Scientist: What surface does the antibody cover on this gammaproteobacterial RHS repeat domain-containing protein?

Target: NSGNTIHYVLDNAGNRLKEDTLDAGGTLRRTLARTFNTLGQLTALKDAGNHATGFAYDANGNPQTVTDALQRVTSQQYDPLNRLTEQRGVQGERSYPYDALRNRTQLNDNPASG

Starting Fv: VH: QVQLQESGPGLVAPSQSLSITCTVSGFSLTDYEVNWVRQPPGKGLEWLGMIDSGGSTAYNSALKSRLSISKDNSKSQVFLKMNSLHTDDTARYYCARQDVDYFDYWGQGTTLTVSS VL: DIVLTQSPASLSASVGETVTITCRASGNVFGKLAWYQQKQGKSPQLLVYSASVLADGVPSRFSGSGSGTQYSLKINSLQPEDFGSYYCQHYFGNPYTFGGGTKLEIK

Colleague: Several strands and their connecting loops. Every structure here is predicted, and every binding outcome is inferred from those structures, never measured. Numbering runs sequentially along each chain. Antibody residues are marked heavy or light, and the rest are the target's.

Scientist: What does light Tyr91Lys + Asn94Asp do?

Colleague: Computed binding drops sharply. In CDR-L3, light Tyr91 originally makes a backbone hydrogen bond to Lys46, and light Asn94 bonds to Asn50. The new lysine might repel Lys46, but no reliable pose emerges to show it.

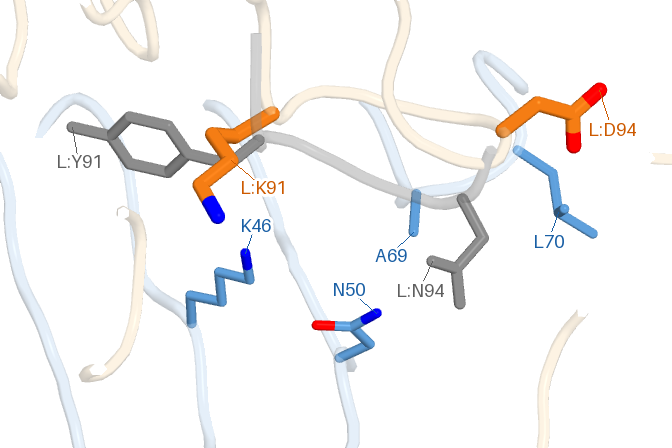
Light Tyr91Lys + Asn94Asp overlaid on the earlier pose near Lys46 and Asn50, with old side chains gray, new ones orange and target residues blue. The close-ups each come from a single predicted structure, whose polar contacts are dashed; the discussion ignores those that don't recur across predictions.

Scientist: And heavy Asp101Ser with light Asn28Arg + Phe30Met?

Colleague: Computed binding goes far down, again without a trustworthy pose. Heavy Asp101 only grazes the target, while in CDR-L1, light Asn28 bonds to Gln71 and light Phe30 rests on Gly54, Phe55 and Thr67. Losing that ring may matter.

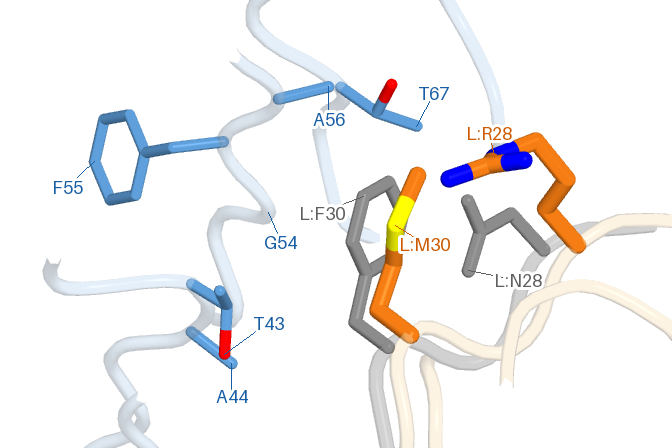
Light Phe30Met + Asn28Arg overlaid on the earlier pose near Gly54, Phe55 and Thr67.

Scientist: Heavy Glu33Tyr with light Phe30Asn + Phe92Met?

Colleague: Computed binding falls steeply, and the placement is uncertain. Heavy Glu33 starts against Ala48, and light Phe92 covers Ala52 through Gly54, Thr67 and Asp68. Removing both neighboring rings plausibly undermines the packing.

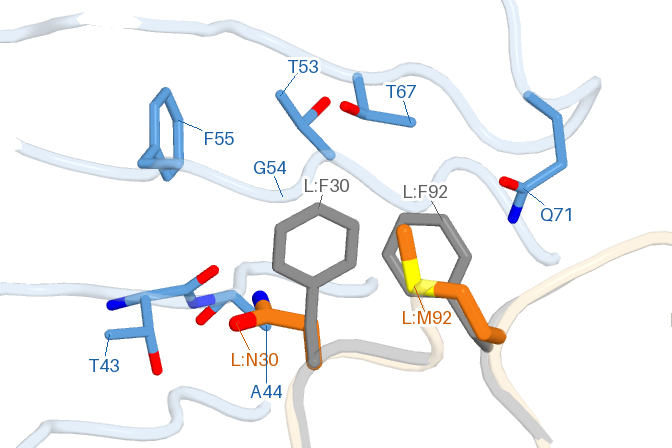
Light Phe92Met + Phe30Asn overlaid on the earlier pose near Thr53, Gly54 and Thr67.

Scientist: What about heavy Ser53His with light Lys32Phe + Asn94Pro?

Colleague: Computed binding goes up greatly, making this the baseline. Light Phe32 keeps the lysine's contacts with Ala44 and Lys46, adds Ala33, Arg34 and Thr35, and removes a positive charge beside Lys46. Heavy His53 gains Ala48, while light Pro94 touches Asn50 without the old hydrogen bond. The ring looks helpful, but no mutation is isolated.

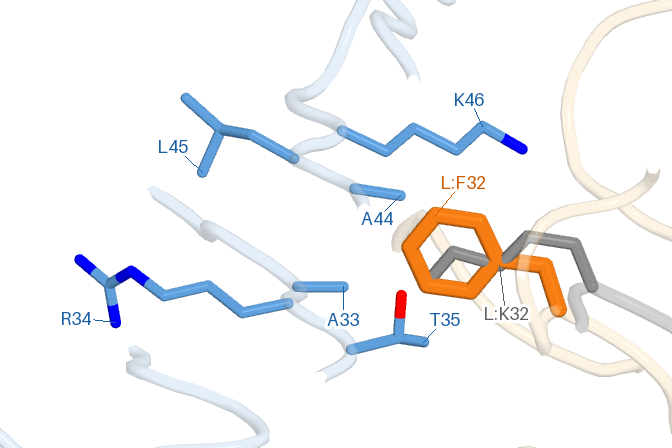
Light Lys32Phe with Ala33 through Thr35 and Ala44 through Lys46.

Scientist: Heavy Gly54Asp + Ala58Asp with light Tyr49Trp + Pro95Glu?

Colleague: Up goes computed binding, and all four carry forward. In the framework, tyrosine only brushes Val9, whereas the larger light Trp49 packs against Val9 and Leu17. Heavy Asp58 gains a hydrogen bond to Asn50. The other two positions make no lasting contact before or after.

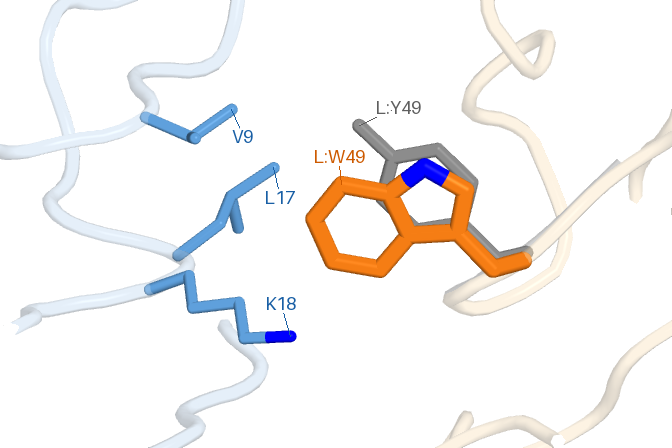
Light Tyr49Trp with Val9, Leu17 and Lys18.

Scientist: Heavy Val100Leu with light Phe32Trp + Gly93Leu?

Colleague: Computed binding plunges, leaving no dependable pose. In the baseline, heavy Val100 of CDR-H3 sits against Thr31 and Lys46 through Ala48, and light Gly93 skims Ala69 and Gln71. All three side chains grow, so crowding is possible.

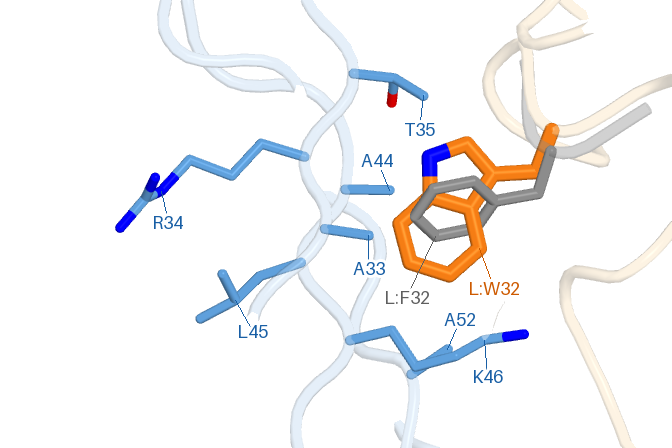
Light Phe32Trp with Ala33, Thr35, Ala44 and Lys46.

Scientist: And light Phe32Trp with heavy Asp31Ser?

Colleague: Computed binding goes down. Tryptophan touches the same residues as phenylalanine, and heavy Ser31 keeps the Leu28 contact while adding a hydrogen bond to its backbone. Those contacts don't explain the decline.

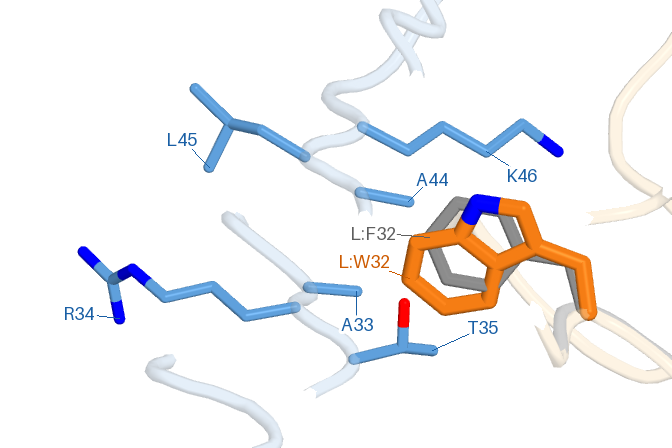
Light Phe32Trp with Ala33 through Thr35 and Ala44 through Lys46.

Scientist: Light Phe32Ala + Tyr91Phe?

Colleague: This round sends computed binding far down. Light Phe91 keeps the backbone bond to Lys46, but alanine loses the ring's packing, the likelier cause. Heavy Asp99 also lets go of Thr31.

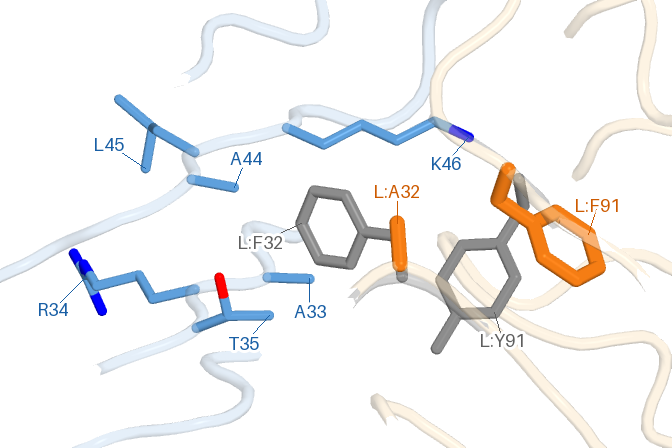
Light Phe32Ala + Tyr91Phe with Ala33, Thr35, Ala44 and Lys46.

Scientist: Heavy Val100Phe with light Ser50Arg + Phe92Tyr?

Colleague: Computed binding drops heavily. Heavy Phe100 reaches Lys18 and Ala33 but loses valine's backbone bond to Lys46. Light Arg50 bonds to the backbone of Leu17 and Arg34, which serine hardly reaches, and light Tyr92 to that of Gly54, Thr67 and Asp68. Heavy Tyr32 and heavy His53 lose their contacts, so the added bulk may shift the fit.

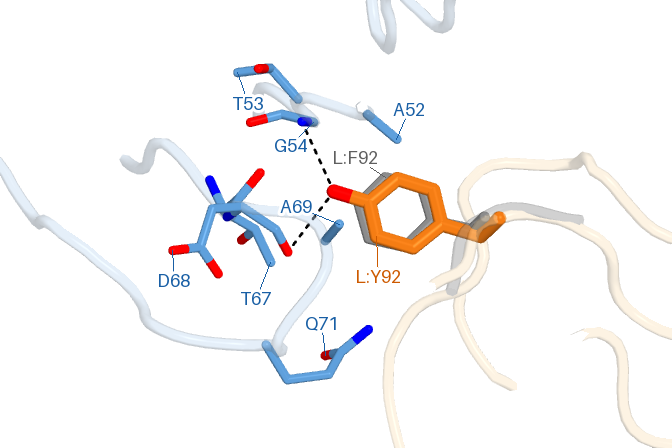
Light Phe92Tyr with Gly54, Thr67 and Asp68.

Scientist: Heavy Asp31Arg with light Tyr96Asn?

Colleague: Computed binding rises, and this becomes the baseline. In CDR-H1, aspartate merely touches Leu28, while the longer heavy Arg31 packs on Leu28 and Arg29 and donates hydrogen bonds to their backbone. Light Asn96 gives up Lys46 but still bonds to Asn50, now joined by heavy Gln98. Either mutation could contribute.

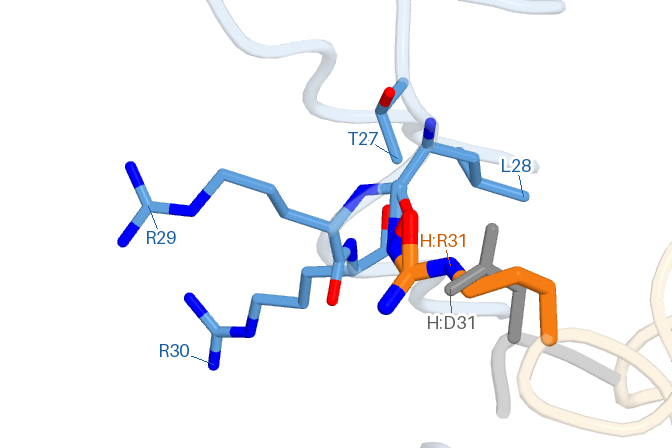
Heavy Asp31Arg with Leu28 and Arg29.

Scientist: Light Phe32Tyr + Glu95Leu?

Colleague: There is a large fall in computed binding. Tyrosine bonds to the backbone of Ala33 and Lys46 but loses Arg34 and Leu45, and light Leu95 loses a faint Asn50 contact. Accommodating the hydroxyl may displace the ring.

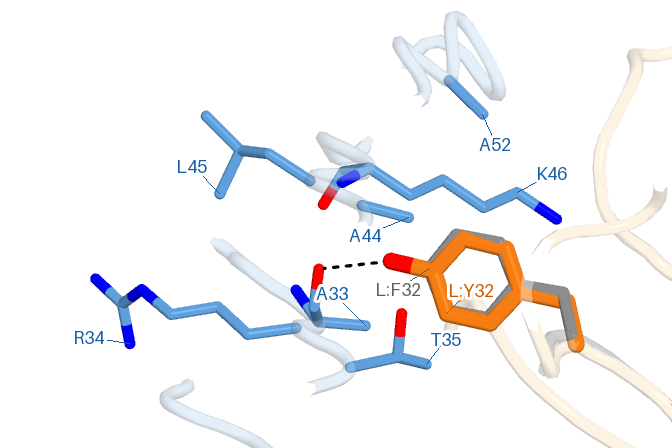
Light Phe32Tyr with Ala33, Arg34, Leu45 and Lys46.

Scientist: Heavy Met50Asn + Asp101Ser with light Asn96Tyr?

Colleague: Computed binding holds about level, so the baseline stays. Heavy Ser101 loses the salt bridge that aspartate now makes with Lys18. Heavy Asn50 swaps packing for a hydrogen bond to the target's Asn50, and light Tyr96 regains Lys46. These changes may cancel.

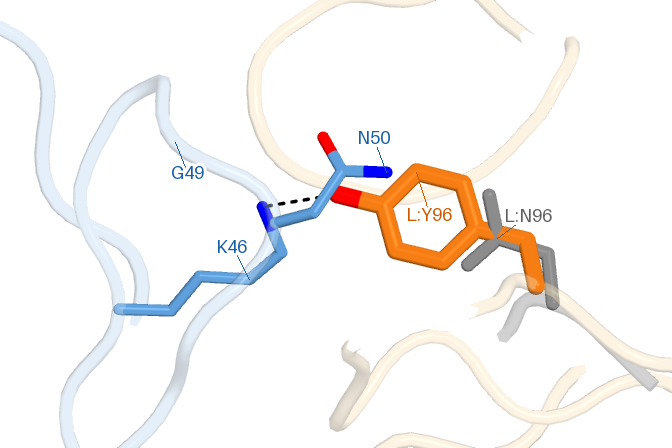
Light Asn96Tyr with Lys46, Gly49 and Asn50.

Scientist: Light Asn28Gln + Phe30Val?

Colleague: Computed binding declines. Backbone bonds to Gln71 and Thr35 survive, but valine packs only against Thr43 and Ala44. It is probably too short to replace the ring over Gly54, Phe55 and Thr67.

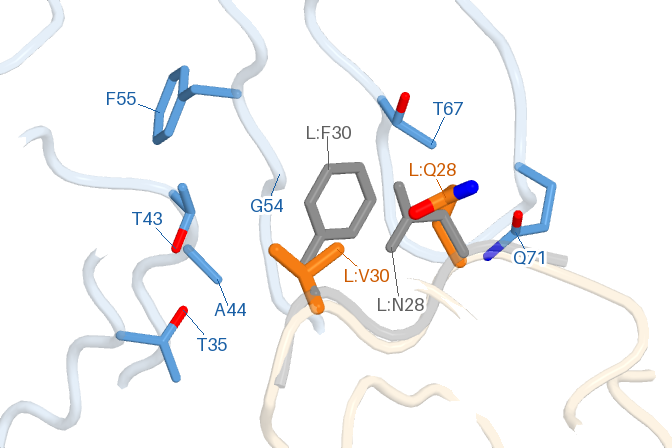
Light Phe30Val + Asn28Gln with Ala44, Phe55, Thr67 and Gln71.

Scientist: Heavy His53Phe with light Gly27Asp + Phe32Ile + Ser50Thr?

Colleague: Down goes computed binding, by a lot. Heavy Phe53 adds Leu28, light Asp27 settles against Gln71, and light Thr50 bonds to Thr35. But light Ile32 retains only Ala44, suggesting that hydrophobicity cannot substitute for a broad, flat ring.

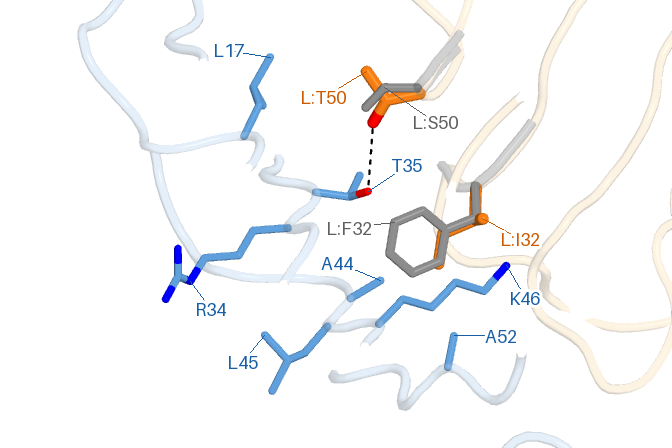
Light Phe32Ile + Ser50Thr with Thr35, Ala44 and Lys46.

Scientist: Light Phe32Ala + Glu95Pro?

Colleague: Computed binding sinks steeply. Alanine just grazes Thr35, and light Pro95 loses glutamate's marginal contact with Asn50. Both alanine variants fare poorly with different partners, which points toward the missing ring.

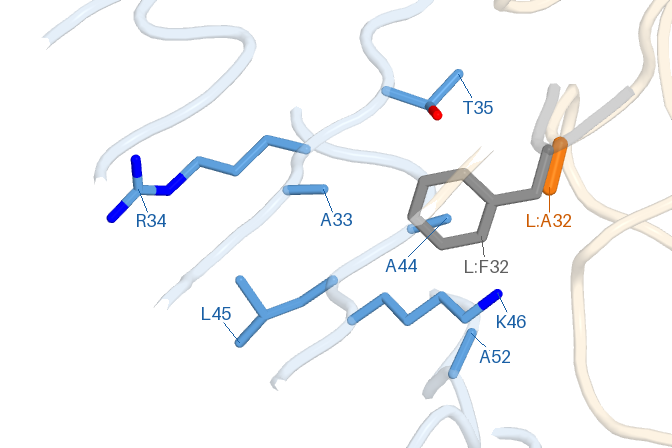
Light Phe32Ala with Ala33, Thr35, Ala44 and Lys46.

Scientist: Heavy Glu33Gly + Met50Asn + Asp101Ser?

Colleague: Computed binding is essentially unchanged, and the baseline stands. Glycine loses light contact with Ala48 and Gly49, asparagine leaves the target's Asn50, and serine again forfeits the Lys18 salt bridge. Those contacts seem dispensable, though heavy Thr30 may compensate with a backbone bond to Leu28.

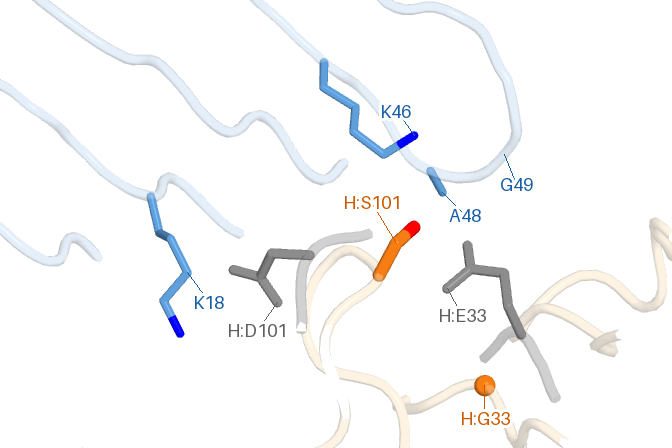
Heavy Asp101Ser + Glu33Gly with Lys18, Lys46, Ala48 and Gly49.

Scientist: Which design comes out best?

Colleague: The one with heavy Asp31Arg + Ser53His + Gly54Asp + Ala58Asp and light Lys32Phe + Tyr49Trp + Asn94Pro + Pro95Glu + Tyr96Asn. Its computed binding is far above the start, with a confidently predicted interface.

Its sequence: VH: QVQLQESGPGLVAPSQSLSITCTVSGFSLTRYEVNWVRQPPGKGLEWLGMIDHDGSTDYNSALKSRLSISKDNSKSQVFLKMNSLHTDDTARYYCARQDVDYFDYWGQGTTLTVSS VL: DIVLTQSPASLSASVGETVTITCRASGNVFGFLAWYQQKQGKSPQLLVWSASVLADGVPSRFSGSGSGTQYSLKINSLQPEDFGSYYCQHYFGPENTFGGGTKLEIK

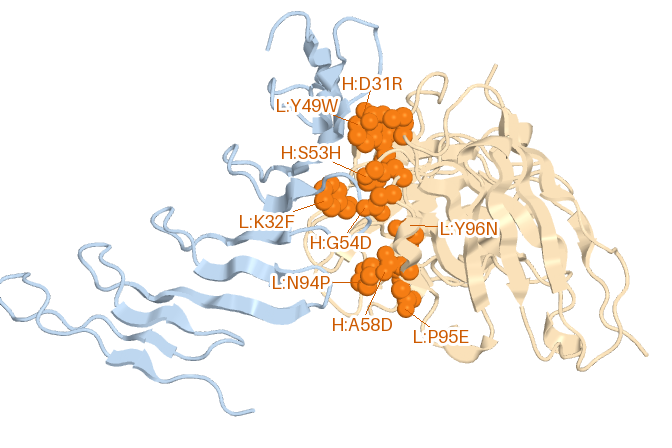
The final complex, with the target pale blue, the binder pale orange and side chains that differ from the start as orange spheres.

Scientist: So what does this target want?

Colleague: The predictions favor phenylalanines at light 30, 32 and 92, covering the strands around Ala33, Ala44, Lys46 and Gly54. They favor compact heavy Val100 beside Lys46, heavy Arg31 reaching the backbone of Leu28 and Arg29, light Trp49 on Val9, and polar partners such as light Asn96 for Asn50. Heavy Asp99 keeps a salt bridge to Lys18, while heavy 33, 50 and 101 appear more tolerant.

Since mutations come in groups, individual roles remain inferences. Still, the predictions argue against shrinking those three rings, putting tyrosine or tryptophan at light 32, or enlarging heavy 100, even when new hydrogen bonds appear.